# Mutating a minibinder against a LuxR-related regulator

Our target was the LuxR C-terminal-related transcriptional regulator from *Pseudoalteromonas fenneropenaei*.

Target sequence: MKYRMVHRNVGNEEARMHSIRNRLSKRECDVFRFLLSGYSYQGIAERLFITKNTVKFHASNIYKKLNVLNRIELAAQYLPLINIDIQTIEESKVK

Starting minibinder: MTFEELIELLKDKEAFEAYANELRRRVYREIRENMKGLTEEDMEEFERDAAEFLKVLKEEIEKKQ

This is the structural model for those sequences.
Amino acid sequence: MKYRMVHRNVGNEEARMHSIRNRLSKRECDVFRFLLSGYSYQGIAERLFITKNTVKFHASNIYKKLNVLNRIELAAQYLPLINIDIQTIEESKVK
Amino acid sequence: MTFEELIELLKDKEAFEAYANELRRRVYREIRENMKGLTEEDMEEFERDAAEFLKVLKEEIEKKQ
């Protein structure tokens, strides 16, 4: 096994969340955290005790304010989705 | 990481393919592992959003080449 993991700097996430709080409303911040955790709109609605349509409204505003296309781009820009190491990709490993 | 930084990283064809495969794998795997009553329709919605994002990425990479 010769994987190389991309090292995350966890200290920077607090600063990024502070910046996001300044750009998003309180409710949008609540929805944002669940979007990053992979919850469906219905799952978010249930956890926040609001309707699915209200979640969609907040999500749409989040995407506009953060200049992203949808929840997948949001995750790609605000959470690492994959470890990218070009050398490891070229050496592709099968378990 | 910004969208522009991601585009620059993914100009390499092998990097793009690895990213796309991992994105699709994560859509299926992490959503499944966090399922709390997710329906088949919910999973299709996630897959559609992932495909749409990858399409936009490919288009943006091609524009900047």

Every structure and outcome here was computed, and none was measured in an assay.

## 1. R26E and K36P

We begin with R26E and K36P in the binder, a pair predicted to reduce affinity. R26, on helix 2, had rested against target L81 and hydrogen-bonded to its backbone, while K36, in a loop, had no lasting contact. The variant could not be placed reliably. Glutamate cannot donate that bond, and proline restricts a loop, so either could have mattered. We kept the starting design.

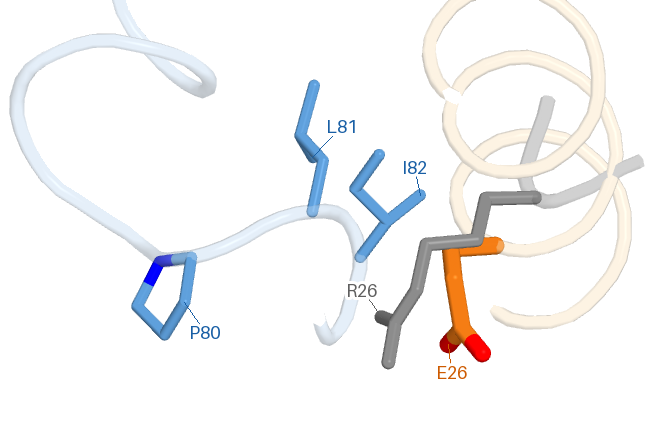
R26E overlaid on the earlier pose near target P80, L81 and I82, with the old side chain gray, the new one orange and target residues blue. The close-ups each come from a single predicted structure, whose polar contacts are dashed; the text follows the consensus of the predictions, so the two can differ.

## 2. A50F

The prediction for A50F was enhanced affinity. Position 50, on binder helix 3, touched target I72 before and after, and a phenyl ring probably covered that hydrophobic side chain better than a methyl group. The pose also shifted: binder L23 reached target A76, I31 met G38, and N34 hydrogen-bonded to the backbone of S37. This became the best design so far.

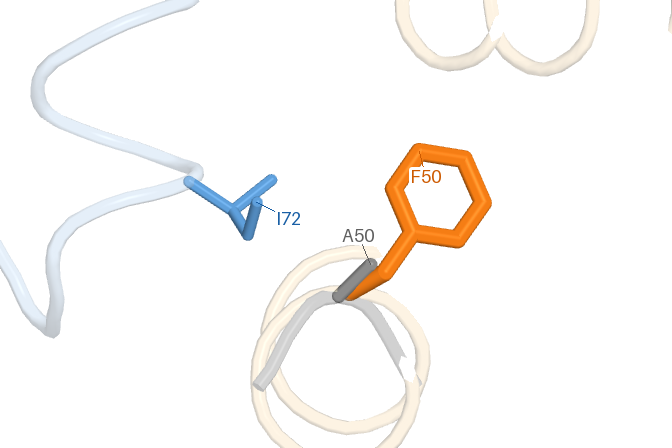
A50F beside target I72.

## 3. L9M and V27A

With L9M and V27A introduced, predicted affinity fell sharply. Binder L9, on helix 1, had no persistent contact, and V27, on helix 2, only grazed target I72, A75 and L79. No dependable pose emerged. Such light contacts hardly explain the drop, though either mutation may have disturbed the binder's own packing.

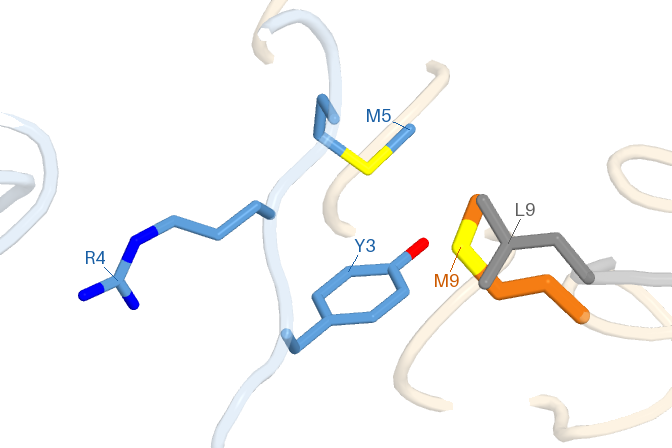
L9M overlaid on the earlier pose near target Y3, R4 and M5.

## 4. L10Y

The model said L10Y greatly weakened the interface. This helix 1 leucine had made no regular contact with the target, yet the tyrosine variant had no trustworthy placement. Perhaps the larger, more polar ring fitted poorly among the binder's helices; the contacts cannot tell us.

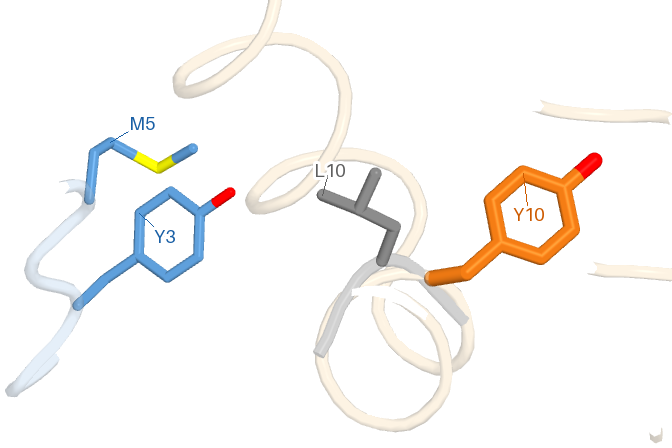
L10Y overlaid on the earlier pose near target Y3 and M5.

## 5. A15M and E22K

When A15M and E22K went in, predicted binding improved. Both lay on binder helix 2, where neither original residue had engaged the target consistently. M15 still did not, and K22 merely brushed target I84.

The gain may have come from a shift in pose. Binder L23 settled against target I72, R26 met L79, and D42 hydrogen-bonded to S40, although D49 stopped leaning on N70. We could not divide the credit, and both mutations were carried forward.

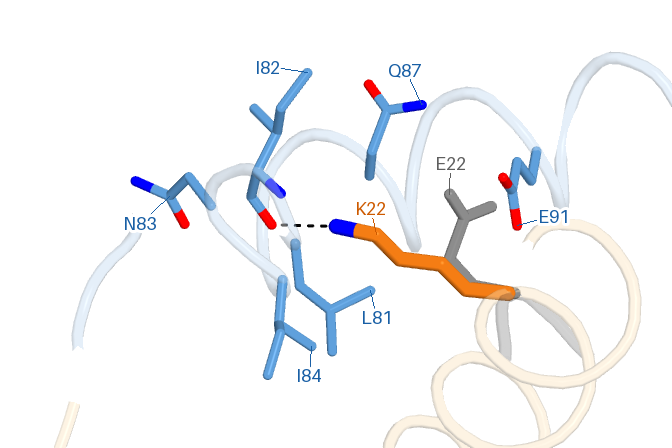
E22K near target I82, N83 and I84, with the old binder overlaid on the new pose.

## 6. E4D and F53I

E4D with F53I was a strongly affinity-reducing combination in the prediction. Binder E4, on helix 1, had no stable contact, but F53, on helix 3, had lain across target L69, I72 and E73. The variant's position was uncertain. My guess is that isoleucine, though hydrophobic, could not span the surface the ring had covered, but E4D was never tested separately.

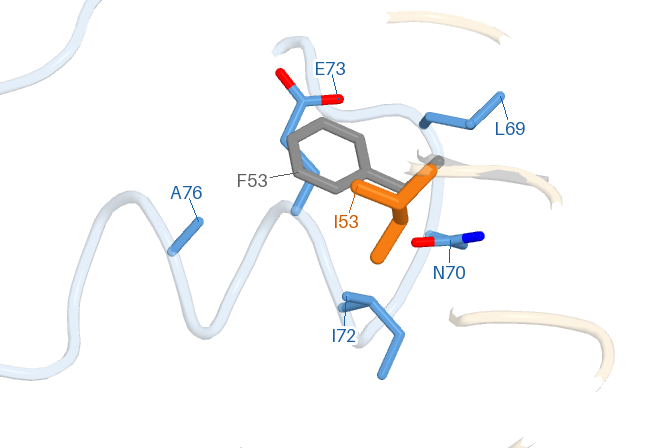
F53I overlaid on the earlier pose near target L69, I72 and E73.

## 7. F3W

The computed verdict on F3W was affinity-neutral. On binder helix 1, tryptophan kept phenylalanine's contact with target R4 and added a backbone-to-backbone hydrogen bond there. Binder K22 also bonded to the backbone of target N83. Notice that extra hydrogen bonds brought no clear benefit. We stayed with F3.

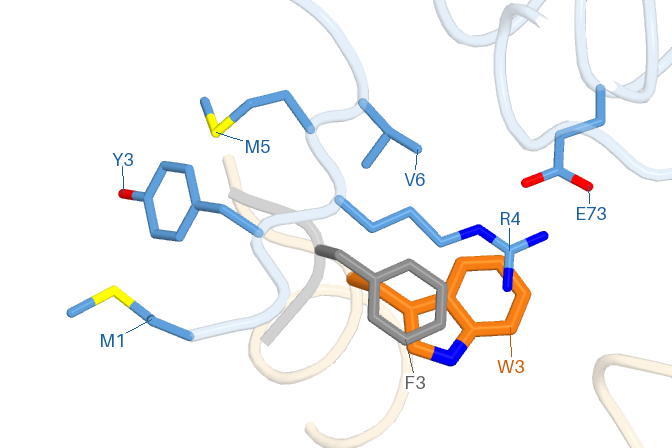
F3W near target Y3, R4, M5 and V6.

## 8. E52L

With E52L in place, modelled affinity fell. You might expect leucine to suit target L69, and it did touch that residue from helix 3, as glutamate had. But although binder D49 regained target N70, L23 lost I72, D42 lost its hydrogen bond to S40, and E45 lost its salt bridge to K52. Those more distant losses probably outweighed any local benefit.

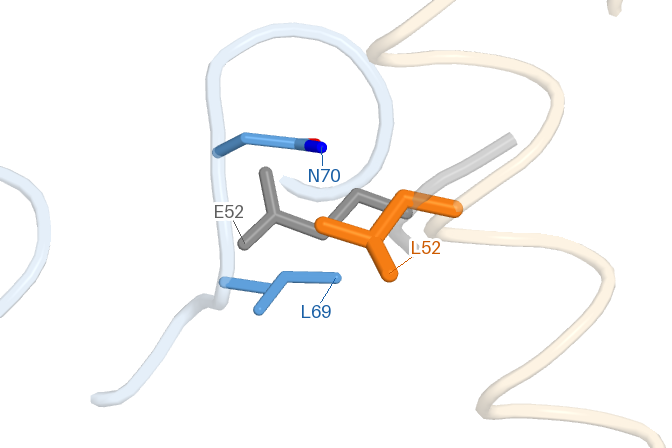
E52L beside target L69 and N70.

## 9. M1P and R24H

The model said M1P and R24H weakened the interface. At the binder's N-terminus, M1 had touched target H7 and shared a backbone hydrogen bond with V6; proline did neither. Position 24, on helix 2, had no lasting contact either way.

Binder D49 gained target N70 but lost its salt bridge to R71, while D42 lost its bond to S40 and F53 left L69. This loosening along helix 3 may explain the decline.

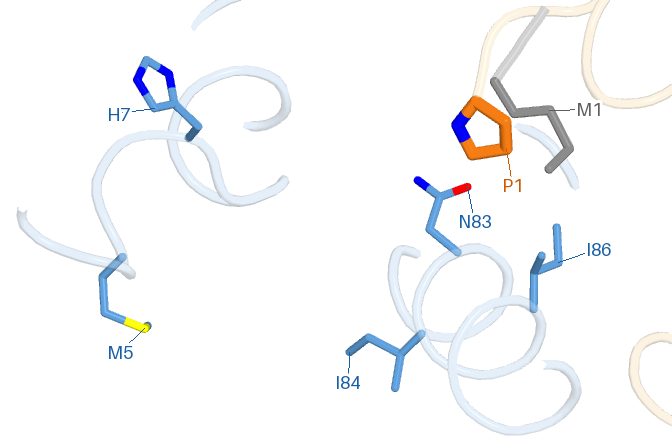
M1P near target M5 and H7.

## 10. E30K and F53Y

When E30K and F53Y were introduced, predicted binding improved. Binder position 30, on helix 2, still touched target S37 and L79, and position 53 still covered L69, I72 and E73.

So the contacts do not explain the gain. Tyrosine preserved the ring and added a hydroxyl that might suit the polar E73, while lysine reversed a charge, but neither was tested alone. The pair gave us a new best design so far.

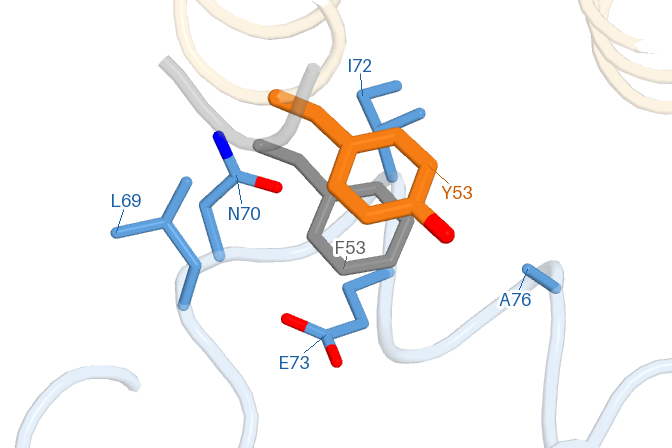
F53Y beside target L69, I72 and E73.

## 11. N34R

For the binder in complex with the target, N34R was predicted to reduce affinity. From helix 2, arginine still touched target S37 and Y39, but asparagine's hydrogen bond to the S37 backbone was gone. Binder Y19 gained a contact and a hydrogen bond with target H7. Even so, a compact, neutral amide seemed to suit this site better than a long, charged side chain.

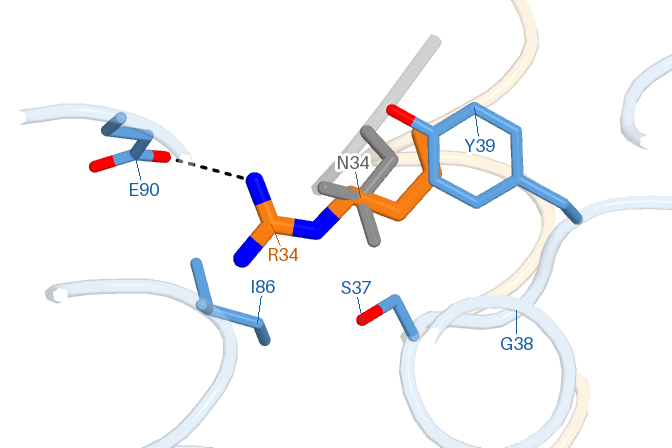
N34R beside target S37, G38 and Y39.

## 12. I31Y

The prediction for I31Y was reduced affinity. Binder I31, on helix 2, had sat against target G38. Tyrosine extended that contact to Y39 and S40, and binder M35 reached target G43, but L23 lost I72 and K30 lost L79. Glycine lets a partner come close, so the bulky ring may have nudged the helix out of place.

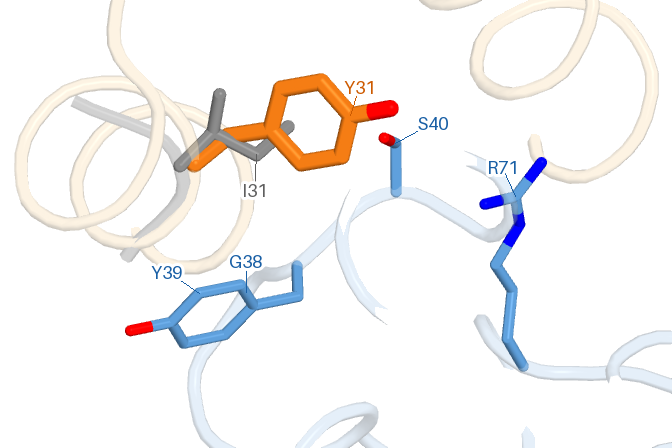
I31Y near target G38, Y39 and S40, with the old binder overlaid on the new pose.

## 13. I31Y and D42S

With I31Y and D42S together, predicted affinity fell steeply. Y31 now touched target S37 and G38. On binder helix 3, S42 stayed against target S40 but hydrogen-bonded to the G38 backbone, where aspartate had bonded to S40.

Binder Y19 gained target H7 and E41 gained S40, but K30 lost S37, F46 lost S40, and the salt bridge from E45 to K52 broke. The drop exceeded that for I31Y alone, suggesting that aspartate helped position the binder here.

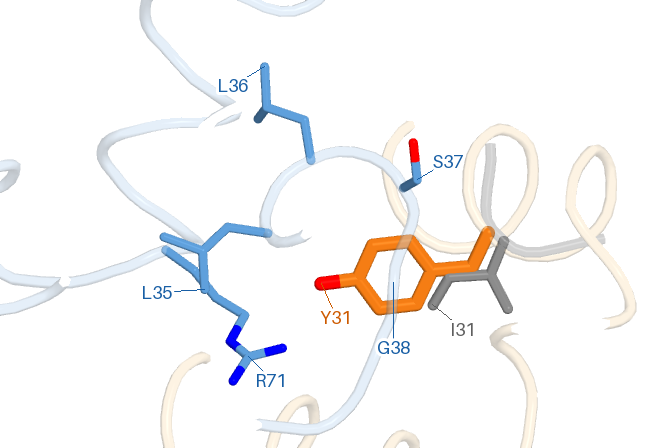
I31Y near target S37 and G38, with the old binder overlaid on the new pose.

## 14. N34L and D49M

The model said N34L and D49M severely weakened the interface. Binder N34 had bonded to the target's S37 backbone. D49, on helix 3, had touched target R71 and I72, with a salt bridge to R71 and a backbone hydrogen bond to N70. No convincing pose remained. Hydrophobic side chains can supply neither the amide's bond nor the salt bridge, so either loss could have been responsible.

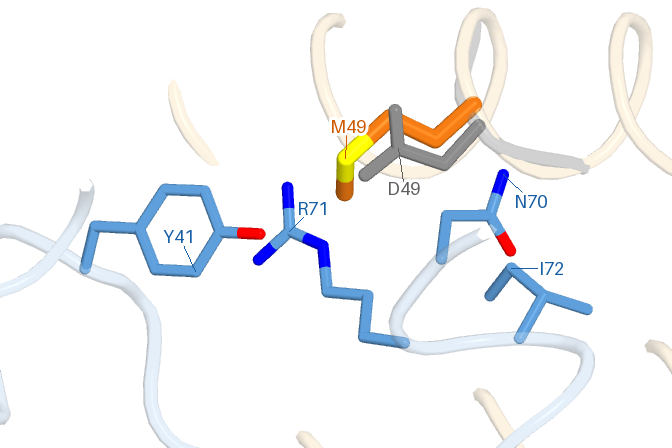
D49M overlaid on the earlier pose near target N70, R71 and I72.

## 15. M1P and Y19F

When M1P and Y19F were introduced, predicted binding held steady. Proline again gave up the backbone bond to target V6, and binder F3 lost target R4. Position 19, on helix 2, skimmed target A76 with either ring. The N-terminal contacts thus looked dispensable, which pointed tentatively to R24H in variant 9, although the background differed. We did not keep this pair.

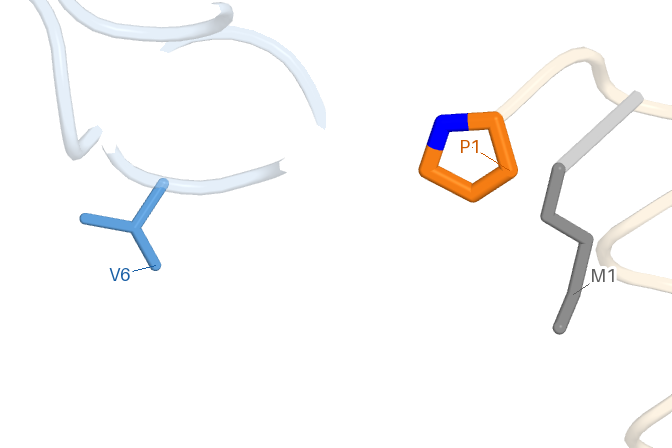
M1P beside target V6.

## 16. N34R and F46L

N34R with F46L was predicted to be strongly affinity-reducing. This time binder R34 kept the bond to the target's S37 backbone and touched G38 as well as S37 and Y39. On helix 3, F46 had spanned target S40 and R71, whereas leucine reached only R71.

Binder D42 lost S40 entirely and L23 lost A76, although Y19 gained target H7 and E45 formed a salt bridge with K56. Since N34R alone cost less, the ring at 46 probably helped seat the binder.

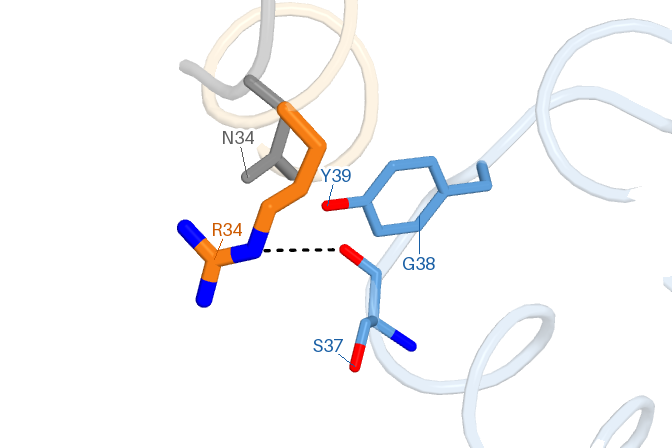
N34R near target S37, G38 and Y39, with the old binder overlaid on the new pose.

## What this target wants from a binder

The best design overall was variant 10, carrying A15M, E22K, E30K, A50F and F53Y. Its predicted binding was far better than the starting design's, and its interface was modelled with confidence.

Final sequence: MTFEELIELLKDKEMFEAYANKLRRRVYRKIRENMKGLTEEDMEEFERDFAEYLKVLKEEIEKKQ

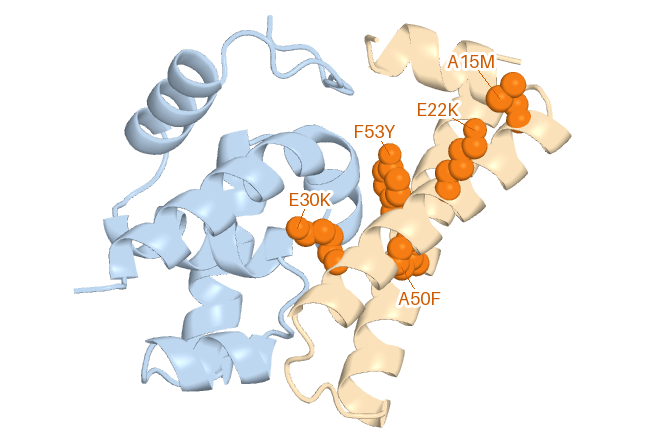
The final complex, with the target pale blue, the binder pale orange and side chains that differ from the start as orange spheres.

So what did the predictions favor? First, hydrophobic cover for target L69, I72 and A76: aromatic rings at binder positions 50 and 53, supported by L23 and V56. A50F was the only mutation predicted to help on its own.

Second, they favored a close fit along target S37 to S40, with K30 against S37, a compact I31 against G38, the N34 amide bonding to the backbone, D42 bonding to S40, and the F46 ring spanning S40 and R71. Third, they favored keeping acids on helix 3, with E45 facing target K52, D49 facing R71, and E52 beside L69.

They disfavored tyrosine at 10 or 31, arginine at 34 and leucine at 52. Shrinking residues 27, 42, 46 or 53, or making 49 hydrophobic, also looked risky, though those mutations came only in pairs. Above all, a new contact was no guarantee of better predicted binding, especially when the rest of the interface loosened.